How a nanobody meets a helical site on a putative transcriptional regulator

The most distinctive residue of this site is a phenylalanine, the only one in the whole target chain. It offers a greasy aromatic surface in a neighborhood that is otherwise largely polar and charged. The target is a putative transcriptional regulator from Eubacteriales, and the sequence shown may be one domain of it. The binder is a nanobody, a single antibody domain that usually recognizes its target through three loops called CDR1, CDR2 and CDR3. Structures and binding outcomes alike are computed predictions here, not measurements.

Target sequence: MKINNERLLLTMAKKNIYSFSQLSRESGVSKQTLSYIKNGKTCSIKTLNSISKALGVDVTEIIETD
Starting nanobody: QVQLVETGGGLVQPGGSLRLSCTASGFTSSYTFLTWYRQAPGKQRELVAVIRIRGSRTNYTDSVRGRFTISRDNTKNMVYLQMNSLKPEDTAVYYCNVTDDESWGQGTQVTVSS

This is the structural model for those sequences.
Amino acid sequence: MKINNERLLLTMAKKNIYSFSQLSRESGVSKQTLSYIKNGKTCSIKTLNSISKALGVDVTEIIETD
Amino acid sequence: QVQLVETGGGLVQPGGSLRLSCTASGFTSSYTFLTWYRQAPGKQRELVAVIRIRGSRTNYTDSVRGRFTISRDNTKNMVYLQMNSLKPEDTAVYYCNVTDDESWGQGTQVTVSS
Repeated sequence: MKINNERLLLTMAKKNIYSFSQLSRESGVSKQTLSYIKNGKTCSIKTLNSISKALGVDVTEIIETD
Repeated sequence: QVQLVETGGGLVQPGGSLRLSCTASGFTSSYTFLTWYRQAPGKQRELVAVIRIRGSRTNYTDSVRGRFTISRDNTKNMVYLQMNSLKPEDTAVYYCNVTDDESWGQGTQVTVSS
């Protein structure tokens, strides 16, 4: 699964999350894992679910679309 | 630690243009995105525009798409927000940020009023 990081940032801001450090604390996803995501690496479904749950959105709002 | 200084705000009439500047110092290679946020009194801070530090991929919130342009000067560690066709609802304090750091600058006030 690949996250669209620009869309992720827009979604984060709607939930008053303004940094990846804050996202790490709110989602429980490690900073190391978020570093991979920022650099375009794929992530597990578990990681995607943790992020989308923290943001209160469906995963389709943050995944990359071809 | 990165230091961000926003400049270029001011008072303009509806339909006018402004160009905001953000000077960044203390950059490390770990930063991926440069962003502009804005906050009006009594409102939550919102993301306005984002640009990747490496590359030129951008995105905008829907209310500014087609009117605002984020850009970067690779030679001067500067980020810009060109704001055209300004509306009263664009009135806010504008902040730039690197999204990996939770510190904020003073921001720059933009006021759009007849």

Residues are numbered sequentially along each chain shown, not by an antibody scheme. The target's phenylalanine is Phe20. Around it lie the target's Leu9 and Leu10, which are greasy; Glu6 and Glu64, which are acidic; and Lys14, Arg25 and Lys38, which are basic. In the starting model, the nanobody's Phe33 (CDR1) packs against target Asn5, Leu9, Phe20 and Lys38. From CDR2, Arg52 and Arg57 form salt bridges, meaning contacts between opposite charges, with target Glu6, and Arg57 also reaches Glu64. From CDR3, Asp100 pairs with target Lys38 and Glu102 with target Arg25. The framework, the scaffold that holds the loops, joins in as well: binder Leu47 packs on target Leu9 and Leu10, while binder Tyr37, Arg45 and Trp104 gather around target Tyr18.

Each step below changes the current lead, the best design so far. A design that comes out ahead becomes the new lead; otherwise the lead stays as it was.

The first step puts alanine in place of Thr99, in CDR3. The mutant comes out ahead in the prediction and becomes the current lead. Thr99 packs on target Leu9 and Phe20 and shares a backbone-to-backbone hydrogen bond with Phe20. Ala99 keeps that bond and the Phe20 packing but loses Leu9, while the backbone of neighboring Asp100 gains hydrogen bonds to target Ser21. A likely reason is polarity: threonine's hydroxyl has no listed partner beside these greasy residues, and alanine has no hydroxyl to bury.

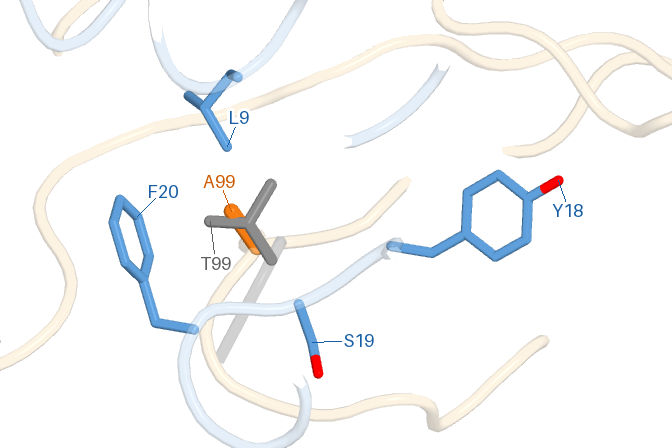
Alanine in place of Thr99, with target Leu9, Tyr18, Ser19 and Phe20; the old side chain is gray, the new one orange and the target's residues blue. Each close-up shows one of several predicted models, with close polar atoms joined by dashes; only those that persist from model to model count as bonds in the text.

Next comes leucine in place of Phe33, in CDR1. This mutation scores far below the current lead, which stays unchanged. Leu33 still packs on target Asn5, Leu9 and Phe20 but gives up Lys38. Asp100 now packs on that lysine, yet its backbone loses the hydrogen bonds to Ser21. Leucine is greasy but smaller than phenylalanine and not aromatic, which probably makes it a poorer cover for this mixed surface.

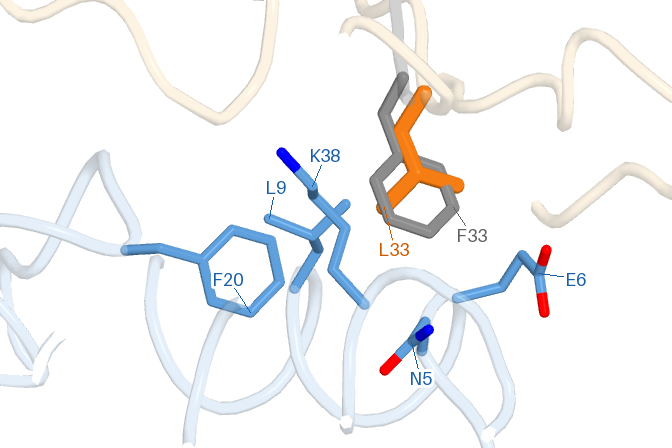
Leucine in place of Phe33, with target Asn5, Glu6, Leu9, Phe20 and Lys38.

The following step makes two mutations: serine in place of Arg52, in CDR2, and asparagine in place of Asp100, in CDR3. Together they are expected to reduce affinity greatly, and the pair is dropped. Before the change, Arg52 packs on and pairs with target Glu6, while Asp100 pairs with target Lys38 and bonds through its backbone to Ser21. Afterward the model finds no dependable way to dock the nanobody, so there are no new contacts to read. Both replacements are uncharged, so lost charge pairing is a reasonable suspicion, but this step cannot say which mutation matters more.

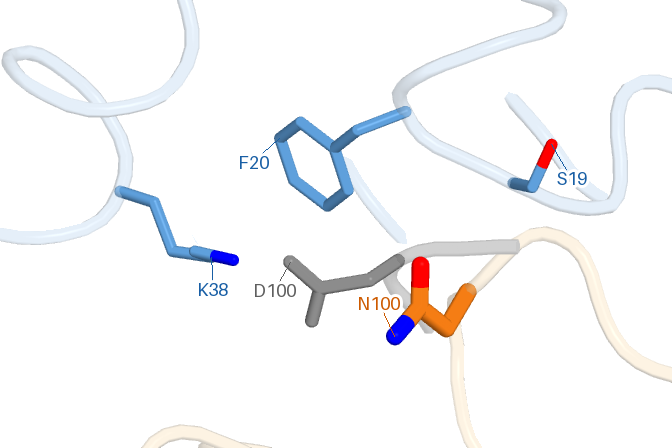
Asparagine in place of Asp100, with target Ser19, Phe20 and Lys38.

Aspartate in place of Glu102, also in CDR3, is the next mutation. It scores level with the current lead, so it is not carried forward. Glu102 forms a salt bridge with target Arg25. Asp102 keeps it and adds a hydrogen bond to target Ser19, while Ala99 loses its packing on Phe20. The simplest inference is that the negative charge is what counts here, and aspartate retains it on a slightly shorter side chain.

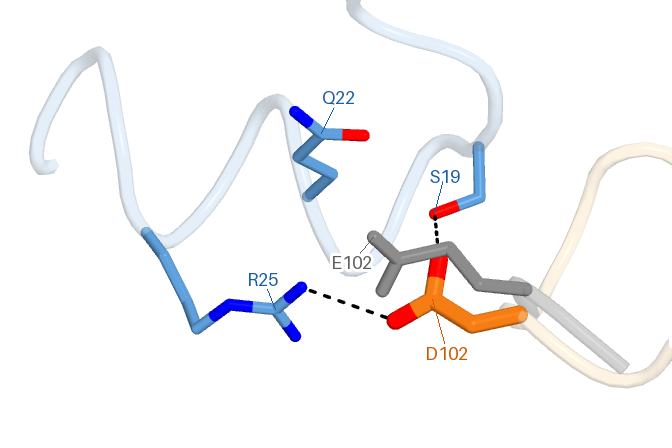
Aspartate in place of Glu102, with target Ser19, Gln22 and Arg25.

Then asparagine takes the place of Asp101, one position earlier in CDR3. The prediction shows no real difference, and the lead stands. Asp101 makes only slight contact with target Ser19 and Ser21, and Asn101 makes equally slight contact with Tyr18 and Ser19. Nearby, Glu102 gains a hydrogen bond to Ser19 while the backbone of Asp100 loses its bonds to Ser21. With so little contact from this side chain at the outset, there is probably little to lose by removing its charge.

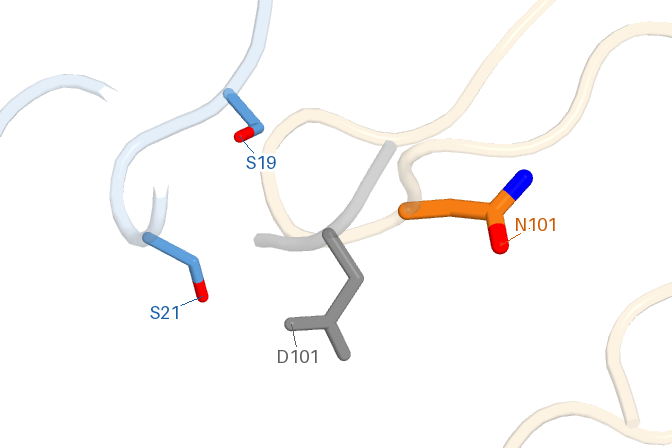
Asparagine in place of Asp101, with target Ser19 and Ser21.

Another double step places methionine in place of Asp100 and glutamine in place of Asp101. The pair comes out far behind in the prediction and is set aside. Asp100 had its salt bridge to target Lys38 and its backbone bonds to Ser21; Asp101 had only its light touch. The mutant gives no reliable docked model. Methionine cannot pair with a lysine's charge, so position 100 is the likelier source of trouble, though the two mutations are not separated here.

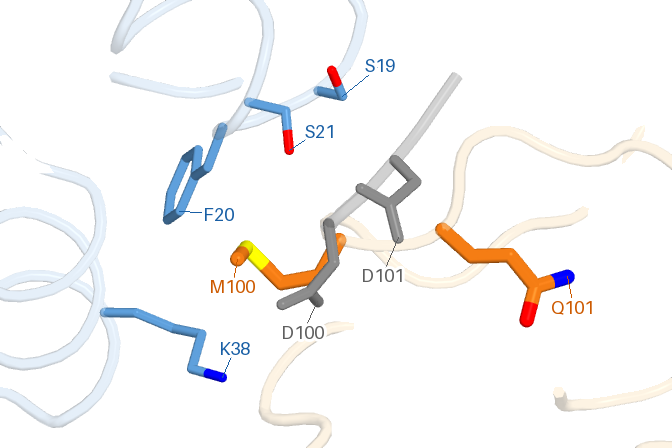
Methionine in place of Asp100 and glutamine in place of Asp101, with target Ser19, Phe20, Ser21 and Lys38.

Threonine in place of Asp100 tests that position alone. It scores far below the current lead, which remains in place. The salt bridge to target Lys38 and the backbone bonds to Ser21 can no longer be seen, because the model does not settle on a binding arrangement. Threonine is polar but uncharged, so polarity alone appears not to replace aspartate's negative charge opposite the lysine.

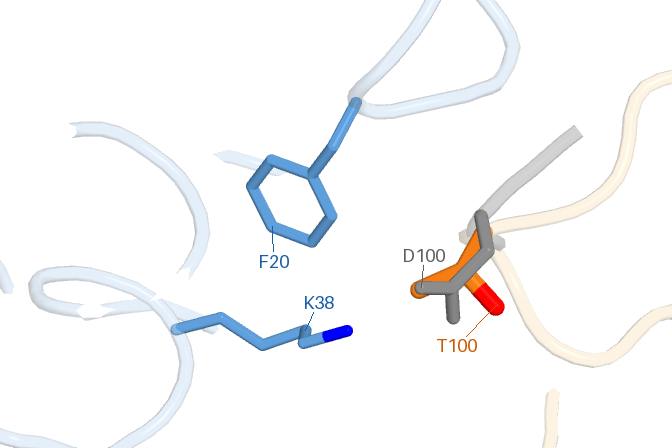
Threonine in place of Asp100, with target Phe20 and Lys38.

The next step returns to CDR2, with isoleucine in place of Arg52. This single mutation is expected to reduce affinity severely, and the lead is kept. Arg52 packs on target Glu6 and forms a salt bridge with it; with Ile52, no trustworthy interface is predicted. Isoleucine is greasy and carries no charge, so it likely leaves the acidic Glu6 without a partner that it had before.

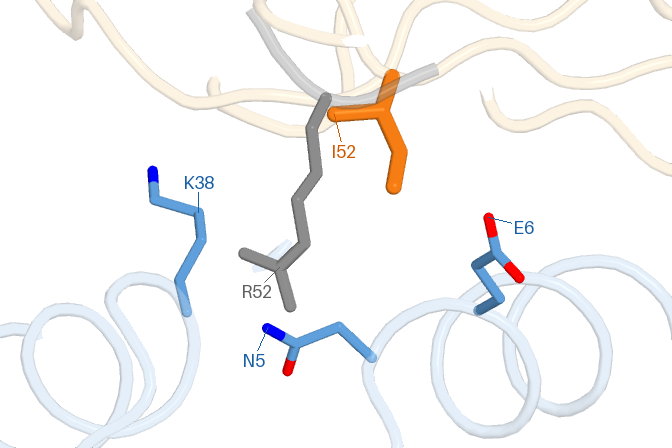
Isoleucine in place of Arg52, with target Asn5, Glu6 and Lys38.

Methionine in place of Phe33 revisits CDR1. The mutant comes out plainly behind in the prediction and is not adopted. Met33 holds on to target Asn5, Leu9 and Phe20 but not Lys38. Asp100 packs on Lys38 instead and Glu102 gains a hydrogen bond to Ser19, while the backbone bonds from Asp100 to Ser21 disappear. Like leucine, methionine is greasy without being aromatic, and the missing ring is a plausible cause.

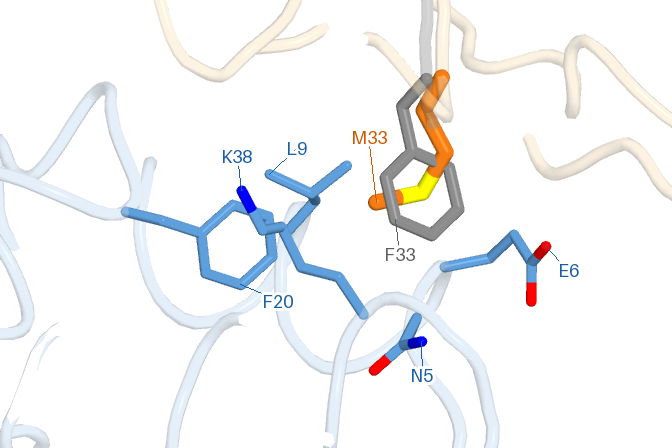
Methionine in place of Phe33, with target Asn5, Glu6, Leu9, Phe20 and Lys38.

At position 99, valine now takes the place of Ala99. Its score is about the same as the current lead's, so alanine stays. Val99 keeps the backbone bond to target Phe20 and the packing on it, and restores packing on Leu9. The added contact brings no visible gain. Valine is close to threonine in size but lacks the hydroxyl, so this result fits the idea that a nonpolar side chain suits this spot.

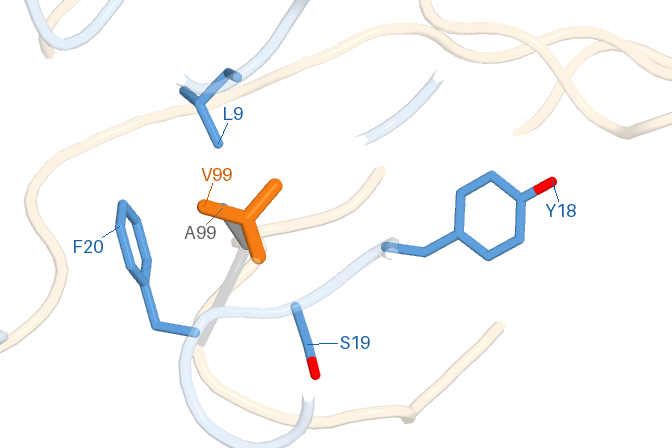
Valine in place of Ala99, with target Leu9, Tyr18, Ser19 and Phe20.

Glycine in place of Asp100 comes next. It scores far below the lead and goes no further. Aspartate's salt bridge with target Lys38 and its backbone bonds to Ser21 give way to a model with no convincing docked position. Glycine has no side chain to carry a charge, and it may also make the loop more flexible.

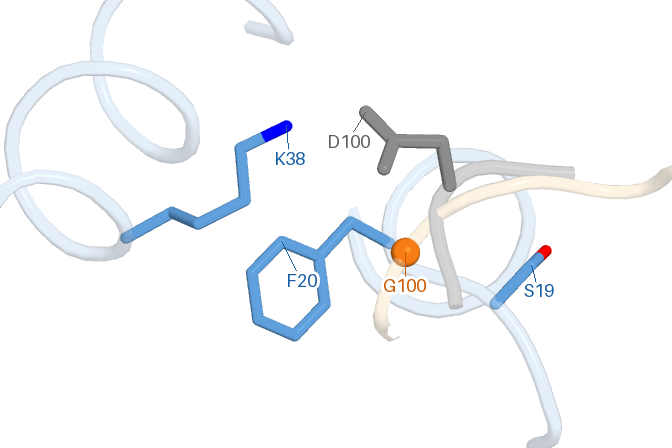
Glycine in place of Asp100, with target Ser19, Phe20 and Lys38.

The same position then receives phenylalanine in place of Asp100. Affinity is again expected to fall sharply, and the lead does not change. Whatever the large ring might do near target Phe20 or Lys38, no dependable contacts emerge to replace the salt bridge and backbone bonds. Phenylalanine brings bulk and aromaticity but no negative charge, which seems to be the property missing.

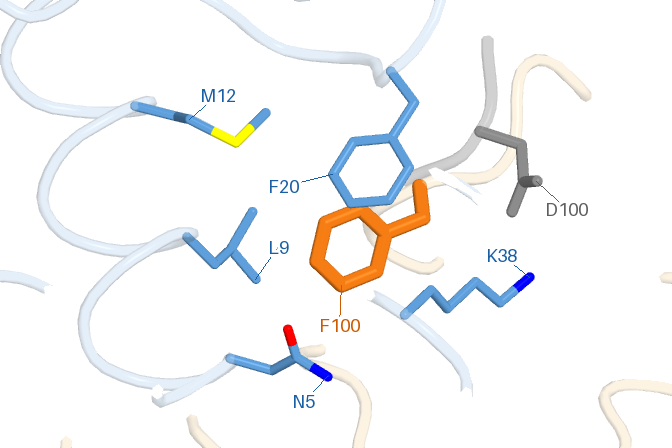
Phenylalanine in place of Asp100, with target Asn5, Leu9, Met12, Phe20 and Lys38.

A further double step combines isoleucine in place of Arg52 with glycine in place of Ala99. The combination comes out far behind in the prediction, leaving the lead untouched. Arg52's pairing with target Glu6 and Ala99's contacts with Phe20 are both lost from view, as the model offers no firm docking. Isoleucine at position 52 gave a similarly poor result alone, so it may be enough to explain this one; what glycine contributes cannot be judged.

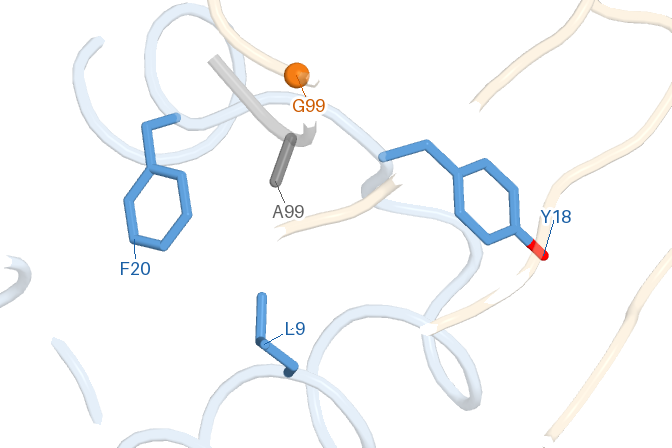
Glycine in place of Ala99, with target Leu9, Tyr18 and Phe20.

In CDR1, tyrosine is now tried in place of Phe33. It scores above the current lead and replaces it. Tyr33 packs on target Asn5, Glu6, Leu9 and Lys38 and forms hydrogen bonds to Asn5 and Glu6, although it gives up packing on Phe20. Elsewhere, Glu102 gains contact with Ser19, and Arg52 loses its salt bridge with Glu6. Tyrosine keeps an aromatic ring and adds a hydroxyl, a combination that probably suits a surface both greasy and polar.

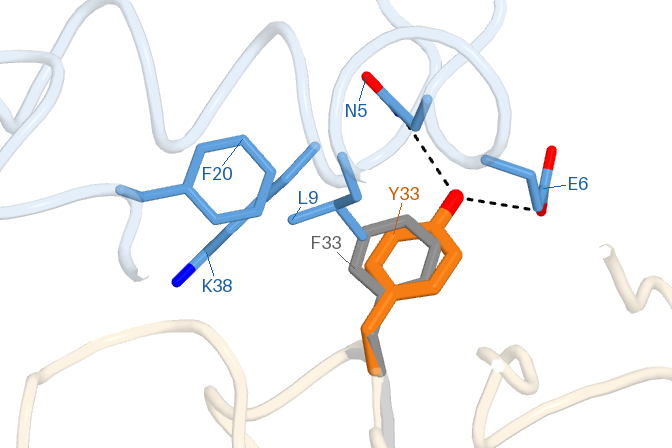
Tyrosine in place of Phe33, with target Asn5, Glu6, Leu9, Phe20 and Lys38.

With Tyr33 in place, valine is tried again in place of Ala99. The result is once more a near tie, and alanine is retained. Val99 adds packing on target Leu9 and preserves both contacts with Phe20, and Gln44 packs on Asn16. Against that, Tyr33 loses its hydrogen bond to Glu6, Tyr37 loses one to the backbone of Tyr18, and Glu102 no longer packs on Ser19. These gains and losses may roughly cancel.

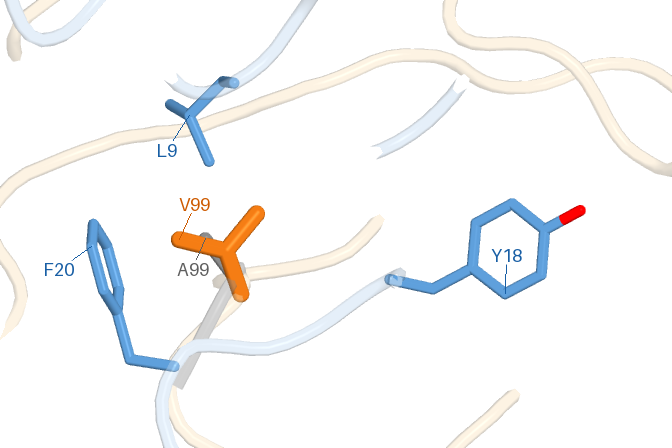
Valine in place of Ala99 in the Tyr33 design, with target Leu9, Tyr18 and Phe20.

Histidine in place of Arg57 moves the test to the other CDR2 arginine. This mutation is predicted to weaken binding, and the lead is kept. Arg57 packs on target Glu6 and forms salt bridges with both Glu6 and Glu64. His57 only grazes Glu6, and Tyr33 also loses its hydrogen bond to that residue. Histidine is shorter than arginine and mostly uncharged at neutral pH, so it is likely a weaker partner for two acids.

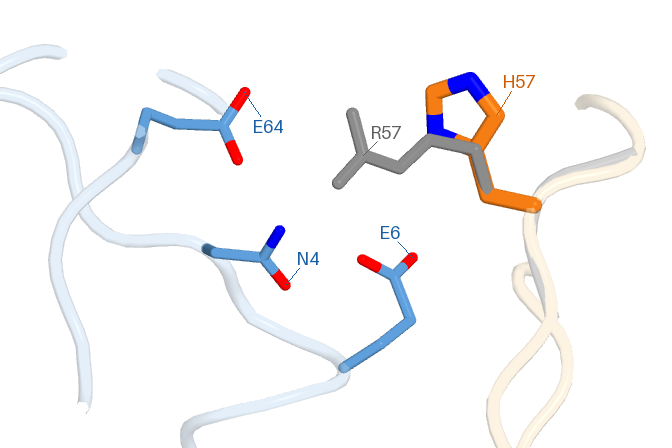
Histidine in place of Arg57, with target Asn4, Glu6 and Glu64.

The next step pairs glycine in place of Tyr33 with aspartate in place of Asn59, in CDR2. Together they score far below the current lead and are rejected. Tyr33 had its packing and hydrogen bonds, and Asn59 packs on target Glu6 and Leu10; the mutant yields no settled interface. Glycine removes the aromatic ring, and aspartate brings a negative charge near the acidic Glu6. Either could plausibly hurt, and the step does not separate them.

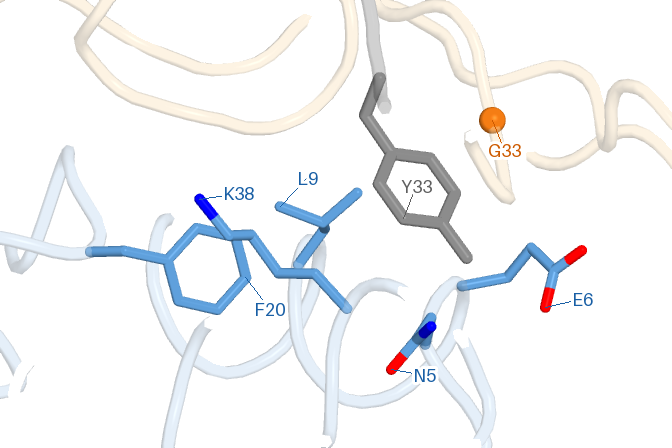
Glycine in place of Tyr33, with target Asn5, Glu6, Leu9, Phe20 and Lys38.

Two more mutations arrive together: aspartate in place of Tyr31, in CDR1, and asparagine in place of Asp101, in CDR3. The pair comes out ahead in the prediction and becomes the current lead. Neither Tyr31 nor Asp31 has a steady contact with the target. Asp101 loses a hydrogen bond to target Ser21, and Asn101 only brushes Tyr18 and Ser19. Gln44 now packs on Asn16 and Asp100 on Lys38, but Tyr33 loses its bond to Glu6 and the backbone of Asp100 its bonds to Ser21. These mixed changes do not explain the gain. Asparagine at 101 made no real difference alone in an earlier lead, which hints at a role for Asp31 without proving it.

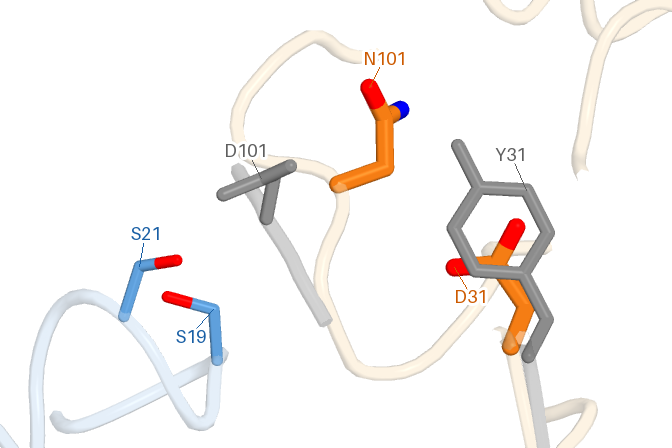
Aspartate in place of Tyr31 and asparagine in place of Asp101, with target Ser19 and Ser21.

That lead is the best design overall, and it scores far above the starting nanobody. It carries four mutations: Asp31, Tyr33, Ala99 and Asn101.

Final nanobody: QVQLVETGGGLVQPGGSLRLSCTASGFTSSDTYLTWYRQAPGKQRELVAVIRIRGSRTNYTDSVRGRFTISRDNTKNMVYLQMNSLKPEDTAVYYCNVADNESWGQGTQVTVSS

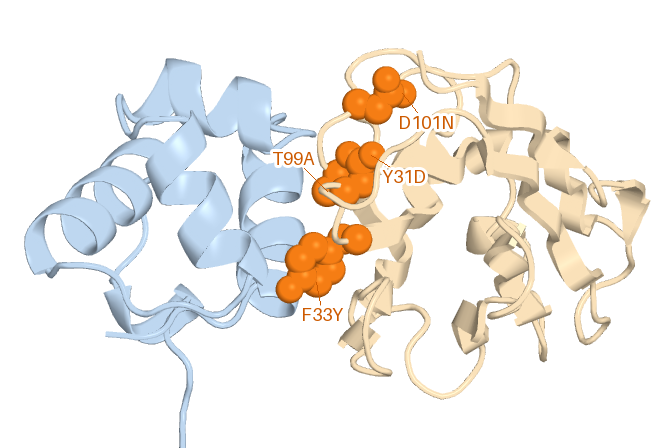
The whole final complex, with the target in pale blue, the binder in pale orange and the side chains that differ from the start as orange spheres.

What does this target want from a binder? Above all, the predictions favor matching its charges. Position 100 needs a negative side chain facing target Lys38: threonine, glycine and phenylalanine each fail there alone, and asparagine and methionine fail in pairs. Position 102 also favors an acid, facing Arg25, and either glutamate or aspartate serves. On the other side of the site, arginine at position 57 suits Glu6 and Glu64 better than histidine does. Arginine at position 52 is strongly favored over isoleucine, but that comparison was made while position 33 was still phenylalanine. Its salt bridge is absent once Tyr33 arrives, so its importance in the final design is less certain.

Position 33 wants an aromatic side chain, with tyrosine predicted to be better than phenylalanine, and both better than methionine or leucine. Position 99 favors a small or medium nonpolar side chain beside Phe20: alanine and valine are nearly equal, and alanine is preferred to threonine. Position 101 tolerates the loss of its charge, while the benefit seen with Asp31 remains tied to a paired change. The framework contacts around target Tyr18, Leu9 and Leu10 persist in the final model, but no step tests them directly. The things to avoid are uncharged replacements at position 100, loss of the arginine at 57, and nonaromatic side chains at 33. An added acid near Glu6 also deserves caution, although the only test of one came alongside the loss of Tyr33.